# Fitting a minibinder to an arsenate reductase

How does a small protein grip a surface where greasy side chains lie among charged and polar ones? Covering hydrocarbon releases water, which is usually favorable, but covering a polar group carries a cost unless the binder supplies a new partner. This site on an arsenate reductase from Flavobacteriaceae mixes both kinds of chemistry across its helices and loops. All structures and outcomes here are computed rather than measured, so any effect on binding is a prediction that may be mistaken.

Target sequence: MIVIYQHPKCKAAKKCVKILETDFKQNQEVTYEGLDVTEEDLKRIIKILDCKPIDLIKLGHTIWKTLLRFIDFSDDELIKVMLHYPLIIKSPIVINGNKAVIGRPPELIKHII

Starting binder, 92 residues: MLSEEERRAARERFEEAVEDARMILQGLRDLNEGKFADKLSEEQVEYIKRNARRDFRKLMRELRRLRRRLGGREVPGADEVMEELLEDFARQ

The two are predicted to dock like this:
Amino acid sequence: MIVIYQHPKCKAAKKCVKILETDFKQNQEVTYEGLDVTEEDLKRIIKILDCKPIDLIKLGHTIWKTLLRFIDFSDDELIKVMLHYPLIIKSPIVINGNKAVIGRPPELIKHII
Amino acid sequence: MLSEEERRAARERFEEAVEDARMILQGLRDLNEGKFADKLSEEQVEYIKRNARRDFRKLMRELRRLRRRLGGREVPGADEVMEELLEDFARQ
Repeated sequence: MIVIYQHPKCKAAKKCVKILETDFKQNQEVTYEGLDVTEEDLKRIIKILDCKPIDLIKLGHTIWKTLLRFIDFSDDELIKVMLHYPLIIKSPIVINGNKAVIGRPPELIKHII
Repeated sequence: MLSEEERRAARERFEEAVEDARMILQGLRDLNEGKFADKLSEEQVEYIKRNARRDFRKLMRELRRLRRRLGGREVPGADEVMEELLEDFARQ
């Protein structure tokens, strides 16, 4: 099962799905989830991605530039920040079993098929 | 004259800018409630609030511009949302 975590109307998520359908002939079902996730889910996503919490943050987002970048957050604190301001989380995050990528650019999903 | 693609992009940008404005207002509330008081001096808080208010006003100008380009009917509820944003901003 492939799970796509996305913000509403994410164009990159649609591009990811198109690549799965056309280039890899995926026969697995695709499920969509929002990025207003639990702390447990976010920690699990980070573990599967094998990344730092900062790697999930849209550094160009208004709230990051206006407020958050002026604060020195630990990794645990960045997770809590993303739970409080979920719109700063990069979209989409595509998970296939125990493999995951941030689908920006969408072609990166080839690494988890 | 706006093409169909340009109208779609403008509607999408309008919705994004509303969410950006809401997030700035949430950030201002968080600062007013002392959420980051253990990490920010009073001087830093005031600096950030000043910048946030400037950015909010910039977003409101963009929302008004987009509403004019789209002709109001293309974004149902735009006047109500913008008024709600301004009322919330006045409390911050």

In the starting model, the binder's helix 1 runs past the target's Lys9, Lys11, Thr62 and Tyr85. The following loop meets the target's Ile71 and His84, and helix 2 faces its Thr66 and Phe70. Each round makes substitutions in the binder and compares the result with the best design so far.

## Round 1

Lys35→Arg with Tyr47→Phe is favored by the calculation, and both are carried forward. Binder residue 35, in the loop, still rests against the target's His84, while residue 47, on helix 2, still meets the target's Phe70. Arginine's flat tip can suit a histidine ring, and phenylalanine has no hydroxyl to bury, but the unchanged partners leave the gain unexplained.

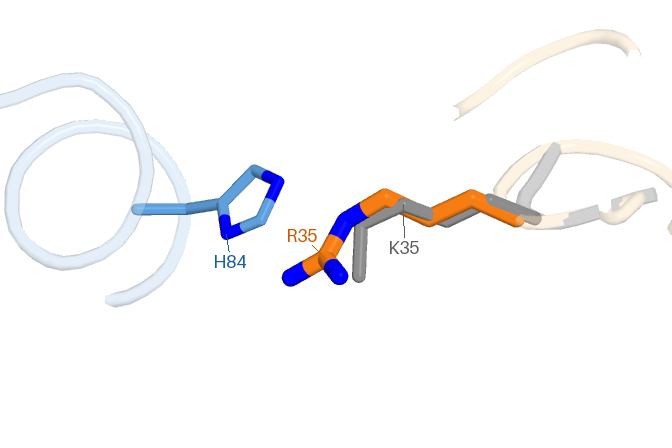
Lys35→Arg beside the target's His84, with the old side chain gray, the new one orange and target residues blue. Here and below, any dashes link polar atoms that lie close in one sampled model; some don't hold up in repeat predictions, and the text doesn't count them.

## Round 2

The calculation disfavors Lys39→Asn, Ala52→Leu and Asp55→Asn together. The binder adopts a different pose, in which Leu52 and Asn55 of helix 2 reach the target's Ile71, and Asn55 trades a hydrogen bond with target Thr66 for one with the backbone of target Asp72. Binder Lys39 had held that backbone and formed a salt bridge with target Glu77. Short, neutral asparagine does neither, perhaps loosening the loop.

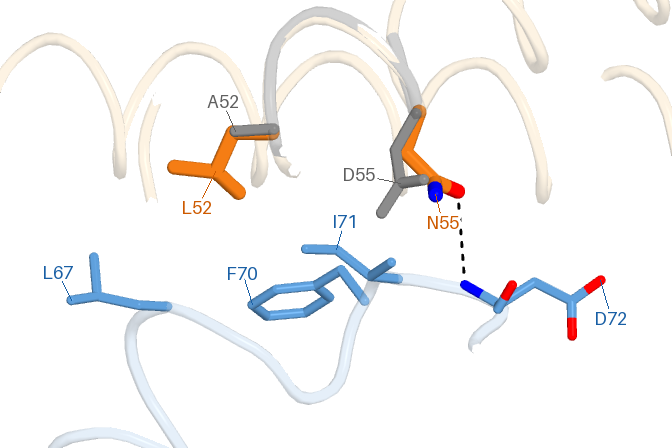
Asp55→Asn and Ala52→Leu near the target's Leu67, Phe70, Ile71 and Asp72, with the old binder laid onto the new pose.

## Round 3

Leu31→Ser and Phe47→Tyr are strongly disfavored. No reliable placement of the binder emerges, so there are no new contacts to interpret. The starting design docked with tyrosine at 47, which points suspicion toward serine. Binder Leu31, on helix 1, had covered the target's Leu67, a job poorly suited to a small polar side chain.

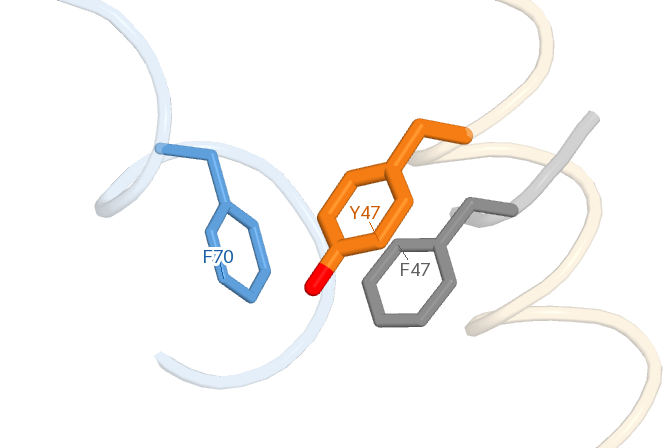
Phe47→Tyr with the target's Phe70.

## Round 4

With Asp20→Asn, Met23→Ile and Arg35→Gln, the design is heavily disfavored. On helix 1, binder Asn20 keeps the hydrogen bond to target Thr62. Binder Ile23 retains the target's His61 and Ile63 but loses Tyr85 and Leu87, which the longer methionine reached. In the loop, Gln35 only grazes target His84. Several parts of the interface weaken in the model at once, so no single substitution can be blamed.

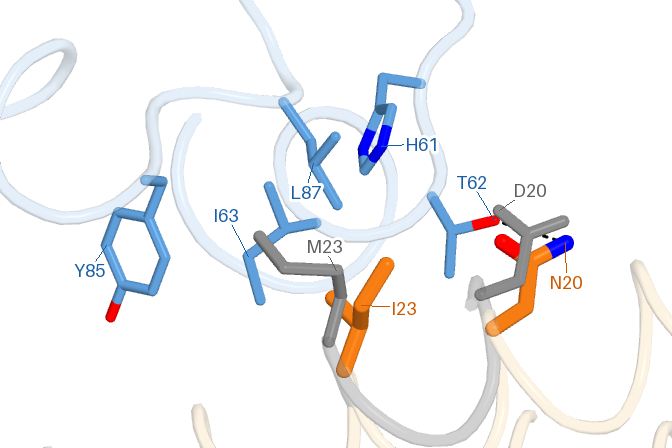
Met23→Ile and Asp20→Asn among the target's His61, Thr62, Ile63, Tyr85 and Leu87.

## Round 5

Met23→Ser plus Gln26→Glu leaves the calculation essentially indifferent, and neither is kept. Binder Ser23 gives up nearly all of methionine's packing, while Glu26, a helical turn away, settles against the target's Tyr85. One change may offset the other, or methionine may matter less than its broad contact suggests.

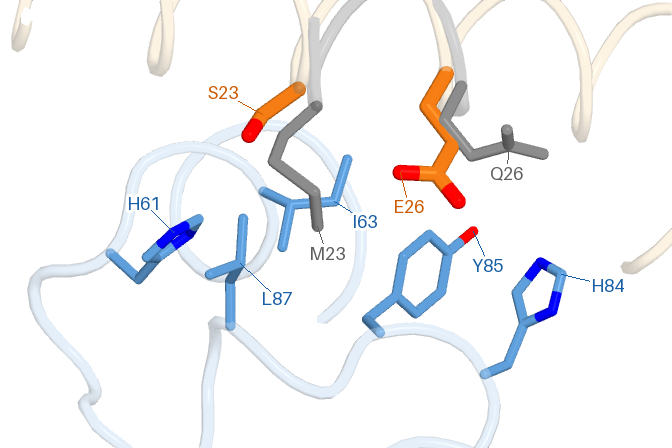
Met23→Ser and Gln26→Glu near the target's His61, Ile63, His84, Tyr85 and Leu87.

## Round 6

Asp20→Asn, now paired with Leu40→Glu, is disfavored. Binder Asn20 again hydrogen-bonds to target Thr62, and the loop's Glu40 still lies against target Ile71. The contacts alone do not explain the decline, but the chemistry offers a possibility: a carboxylate pressed against hydrocarbon gives up water without gaining a polar partner.

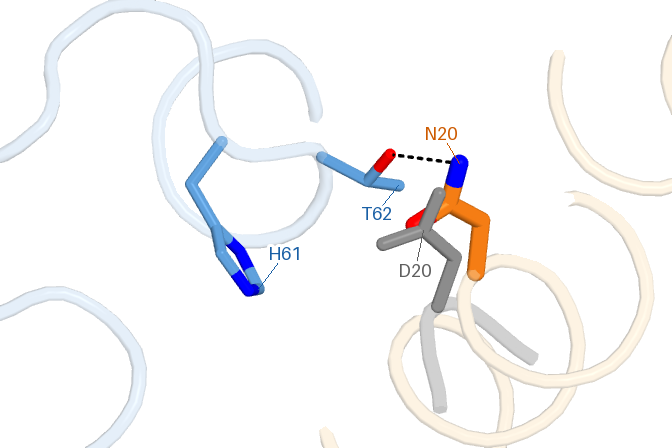
Asp20→Asn beside the target's His61 and Thr62.

## Round 7

The calculation also disfavors Asp30→Ser with Ile48→Leu. On helix 1, binder Asp30 had hydrogen-bonded to the target's His84 and Tyr85, whereas serine holds only Tyr85. On helix 2, Leu48 keeps target Phe70 but leaves Leu67, and neighboring Phe47 slips off Phe70. Either the lost polar link or the thinner packing could be responsible.

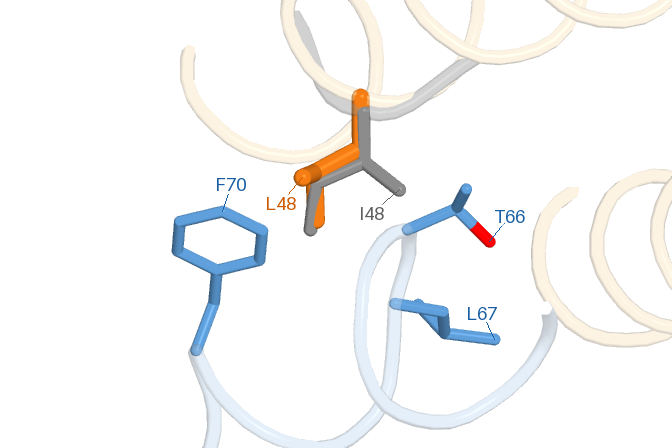
Ile48→Leu near the target's Thr66, Leu67 and Phe70.

## Round 8

Ile48→Thr and Asp55→Glu, both on helix 2, come out disfavored. The smaller, more polar Thr48 touches the target's Leu67, but neither it nor binder Phe47 now covers target Phe70. Binder Glu55 lies along the target's Thr62 and Thr66 without aspartate's hydrogen bond to Thr66. Keeping a charge evidently need not preserve the geometry of a bond.

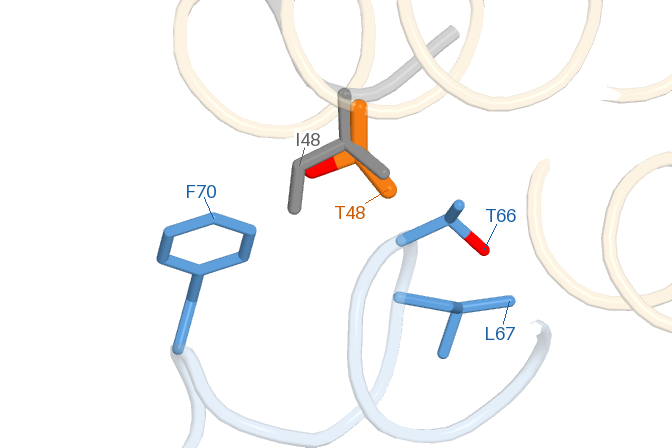
Ile48→Thr near the target's Thr66, Leu67 and Phe70.

## Round 9

Combining Glu15→Lys with Arg35→Gln gives a design the calculation disfavors. On helix 1, binder residue 15 goes from a salt bridge with target Lys9 to a like charge beside it. The nearby bridge from binder Glu12 to target Lys11 also disappears, and Gln35 drifts off target His84. Repulsion is a plausible cause, though glutamine may contribute.

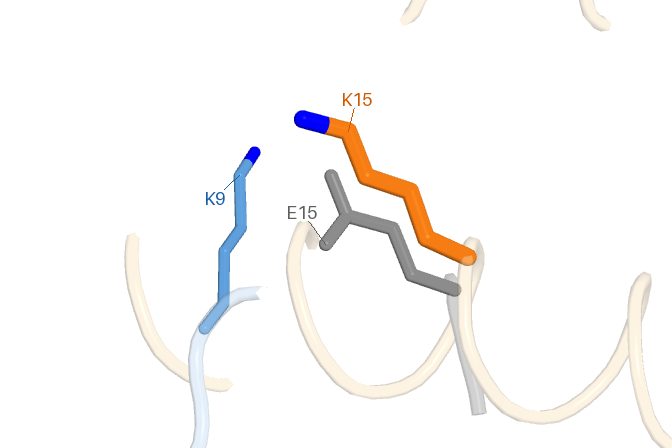
Glu15→Lys next to the target's Lys9.

## Round 10

Ile48→Leu with Asn51→Arg is favored, giving a new best design so far. Binder Leu48 covers the target's Leu67 and Phe70, as isoleucine did. The larger change is at 51 on helix 2, where asparagine had no lasting partner. Arginine lies against target Phe70 and hydrogen-bonds to the backbone of target Lys65 and Thr66. Backbone carbonyls suit its hydrogen-bond donors, and these links may outweigh the nearby positive charge of target Arg69.

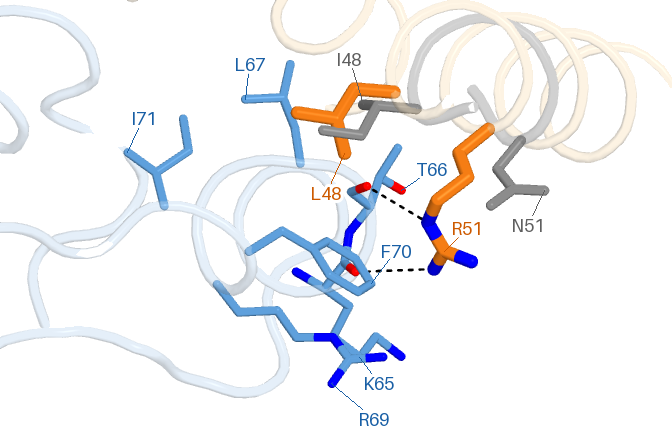
Ile48→Leu and Asn51→Arg among the target's Lys65, Thr66, Leu67, Arg69, Phe70 and Ile71.

## Round 11

The calculation strongly disfavors Leu48→Ile with Arg51→Ala. Binder Ile48 keeps the same target partners, Leu67 and Phe70, but Ala51 merely brushes target Thr66, losing the backbone bonds and the contact with Phe70. Since isoleucine served in earlier designs, removing arginine is the likelier cause.

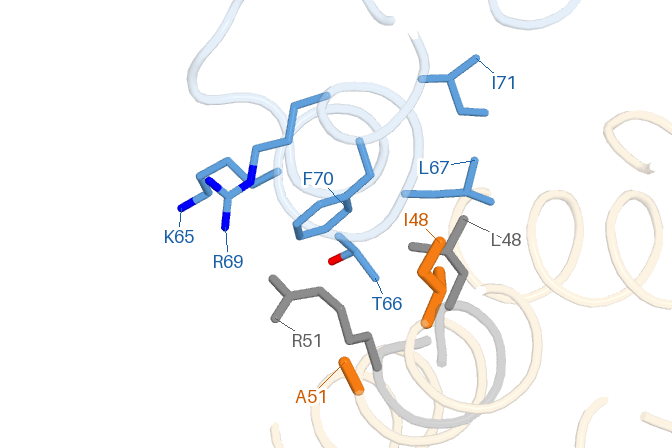
Leu48→Ile and Arg51→Ala among the target's Lys65, Thr66, Leu67, Arg69, Phe70 and Ile71.

## Round 12

Asp20→Ser, Phe36→Trp and Arg51→Ser are disfavored as a group. In the binder's loop, Trp36 adds target Leu67 to phenylalanine's partners, Ile71 and Phe73. However, binder Ser20 loses the hydrogen bonds to target His61 and Thr62, and Ser51 makes no stable contact. Any benefit from the larger ring may be masked by those losses.

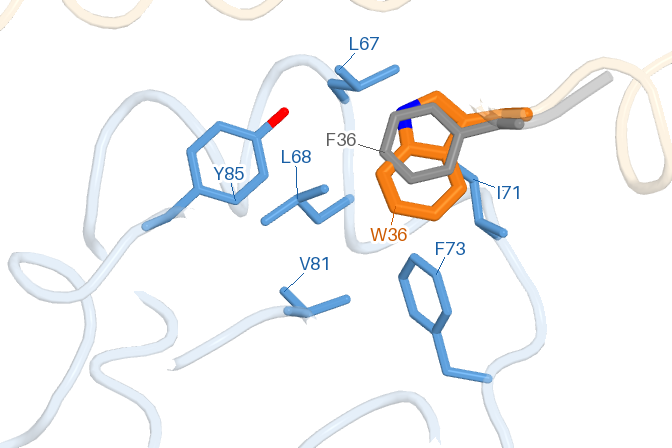
Phe36→Trp among the target's Leu67, Leu68, Ile71, Phe73, Val81 and Tyr85.

## Round 13

Asp30→Glu together with Phe36→Leu is sharply disfavored, and the binder no longer docks convincingly. Binder Asp30 had bonded to the target's His84 and Tyr85, while Phe36 covered its Ile71 and Phe73. Lengthening the acid could misplace its oxygens, and removing the ring could leave a gap, but neither idea can be checked without a trustworthy pose.

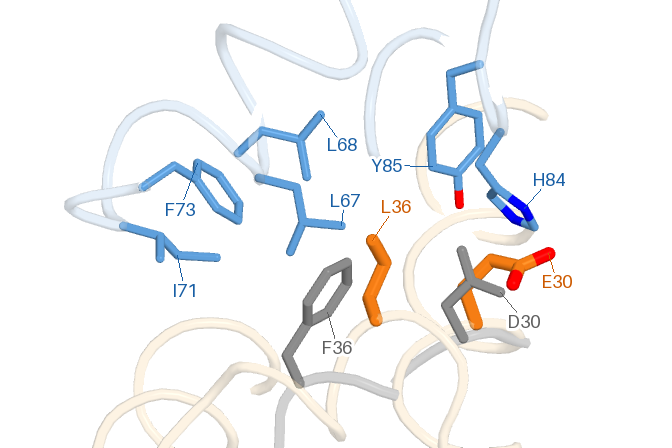
Phe36→Leu and Asp30→Glu with the target's Leu67, Ile71, Phe73, His84 and Tyr85.

## Round 14

The calculation favors Phe14→Tyr, Gln26→Lys and Gly72→Ala, and all three join the best design so far. On helix 1, Lys26 keeps glutamine's packing against target Tyr85 and extends to target His84, lying along it and hydrogen-bonding to its backbone. Binder residues 14 and 72 have no persistent target contact before or after. Lysine is the visible explanation, although the others could help by stabilizing the binder's fold.

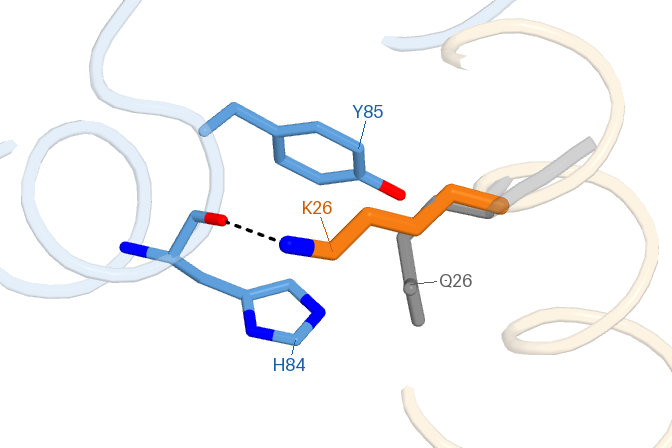
Gln26→Lys beside the target's His84 and Tyr85.

## Round 15

Arg35→Lys and Arg51→Leu make a disfavored pair. Binder Lys35 stays on the target's His84. Leu51 still touches target Phe70 but cannot bond to the backbone of Lys65 and Thr66, and binder residues 47 and 48 also lose some packing. This suggests that hydrocarbon alone does not replace arginine at 51, though the substitution at 35 may share the cost.

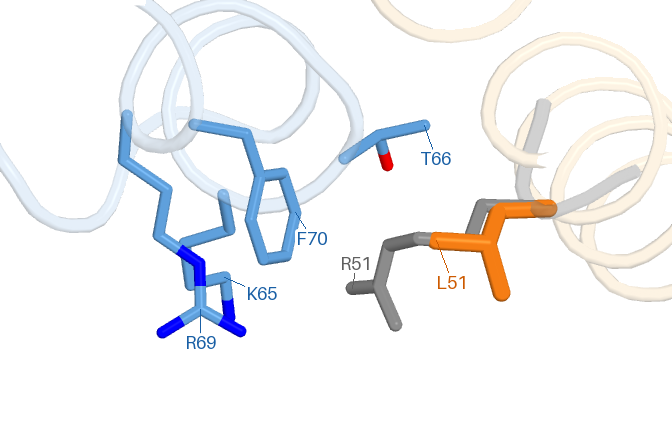
Arg51→Leu near the target's Lys65, Thr66, Arg69 and Phe70.

## Round 16

Met23→Leu, Lys26→Pro and Gly27→Met, all on helix 1, are strongly disfavored by the calculation. Binder Leu23 loses the target's His61 and Tyr85, while Pro26 gives up the bond to target His84 and may distort the helix. Met27 presses on the target's Ile63, Thr66 and Leu67 where glycine scarcely touched. That bulk may wedge the proteins apart, since helix 2 also loses contacts.

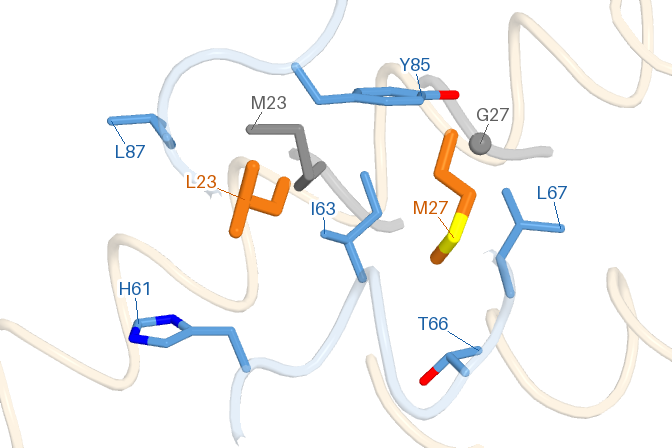
Met23→Leu and Gly27→Met among the target's His61, Ile63, Thr66, Leu67, Tyr85 and Leu87.

## Round 17

For Lys26→Arg, Gly27→Leu and Lys39→Val, the result is again heavily disfavored. Binder Arg26 preserves the backbone bond to target His84, and Leu27 meets the target's Leu67 and Tyr85. Val39 touches target Glu77 but cannot form lysine's salt bridge or its bond to the backbone of target Asp72. The distant bridges to target Lys9 and Lys11 vanish too, consistent with crowding at 27, a loosened loop, or both.

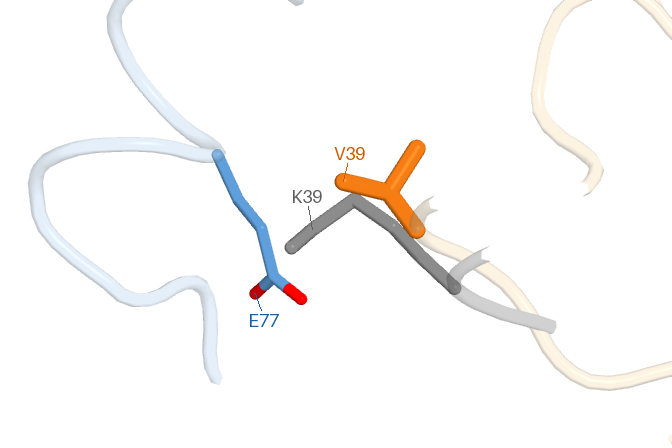
Lys39→Val beside the target's Glu77, with the old binder laid onto the new pose.

## What this target asks of a binder

The best design overall comes from round 14 and is strongly favored over the start, with a confidently predicted interface. It carries Phe14→Tyr, Gln26→Lys, Lys35→Arg, Tyr47→Phe, Ile48→Leu, Asn51→Arg and Gly72→Ala.

Final sequence: MLSEEERRAARERYEEAVEDARMILKGLRDLNEGRFADKLSEEQVEFLKRRARRDFRKLMRELRRLRRRLGAREVPGADEVMEELLEDFARQ

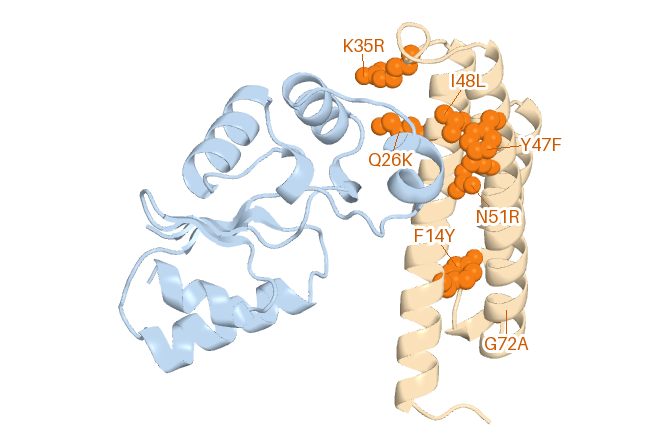
The whole final complex, with the target pale blue, the binder pale orange and side chains that differ from the start as orange spheres.

Because every round changes several residues, the preferences of individual positions remain inferences. The predictions favor hydrophobic cover for the target's Leu67, Phe70, Ile71 and Phe73, supplied by the binder's Leu31, Phe36, Leu40, Phe47 and Leu48. Binder Met23 also packs broadly, though its importance is less certain.

Around this patch, they favor polar side chains of the right reach. Binder Arg51, which bonds to the backbone of target Lys65 and Thr66, has the most consistent support. Binder Lys26 reaches the backbone of target His84, Arg35 rests on that histidine, and Lys39 pairs with target Glu77. Short aspartates at binder positions 20, 30 and 55 meet the target's Thr62, His84 and Tyr85, and Thr66, respectively, while binder Glu12 and Glu15 complement target Lys11 and Lys9.

The predictions argue against polar replacements in the binder's hydrophobic patch, a positive charge facing target Lys9, proline within helix 1 and bulk at binder Gly27. They also favor keeping the length and hydrogen-bond donors of the binder's Lys39 and Arg51, whose roles a purely greasy side chain does not appear to fill.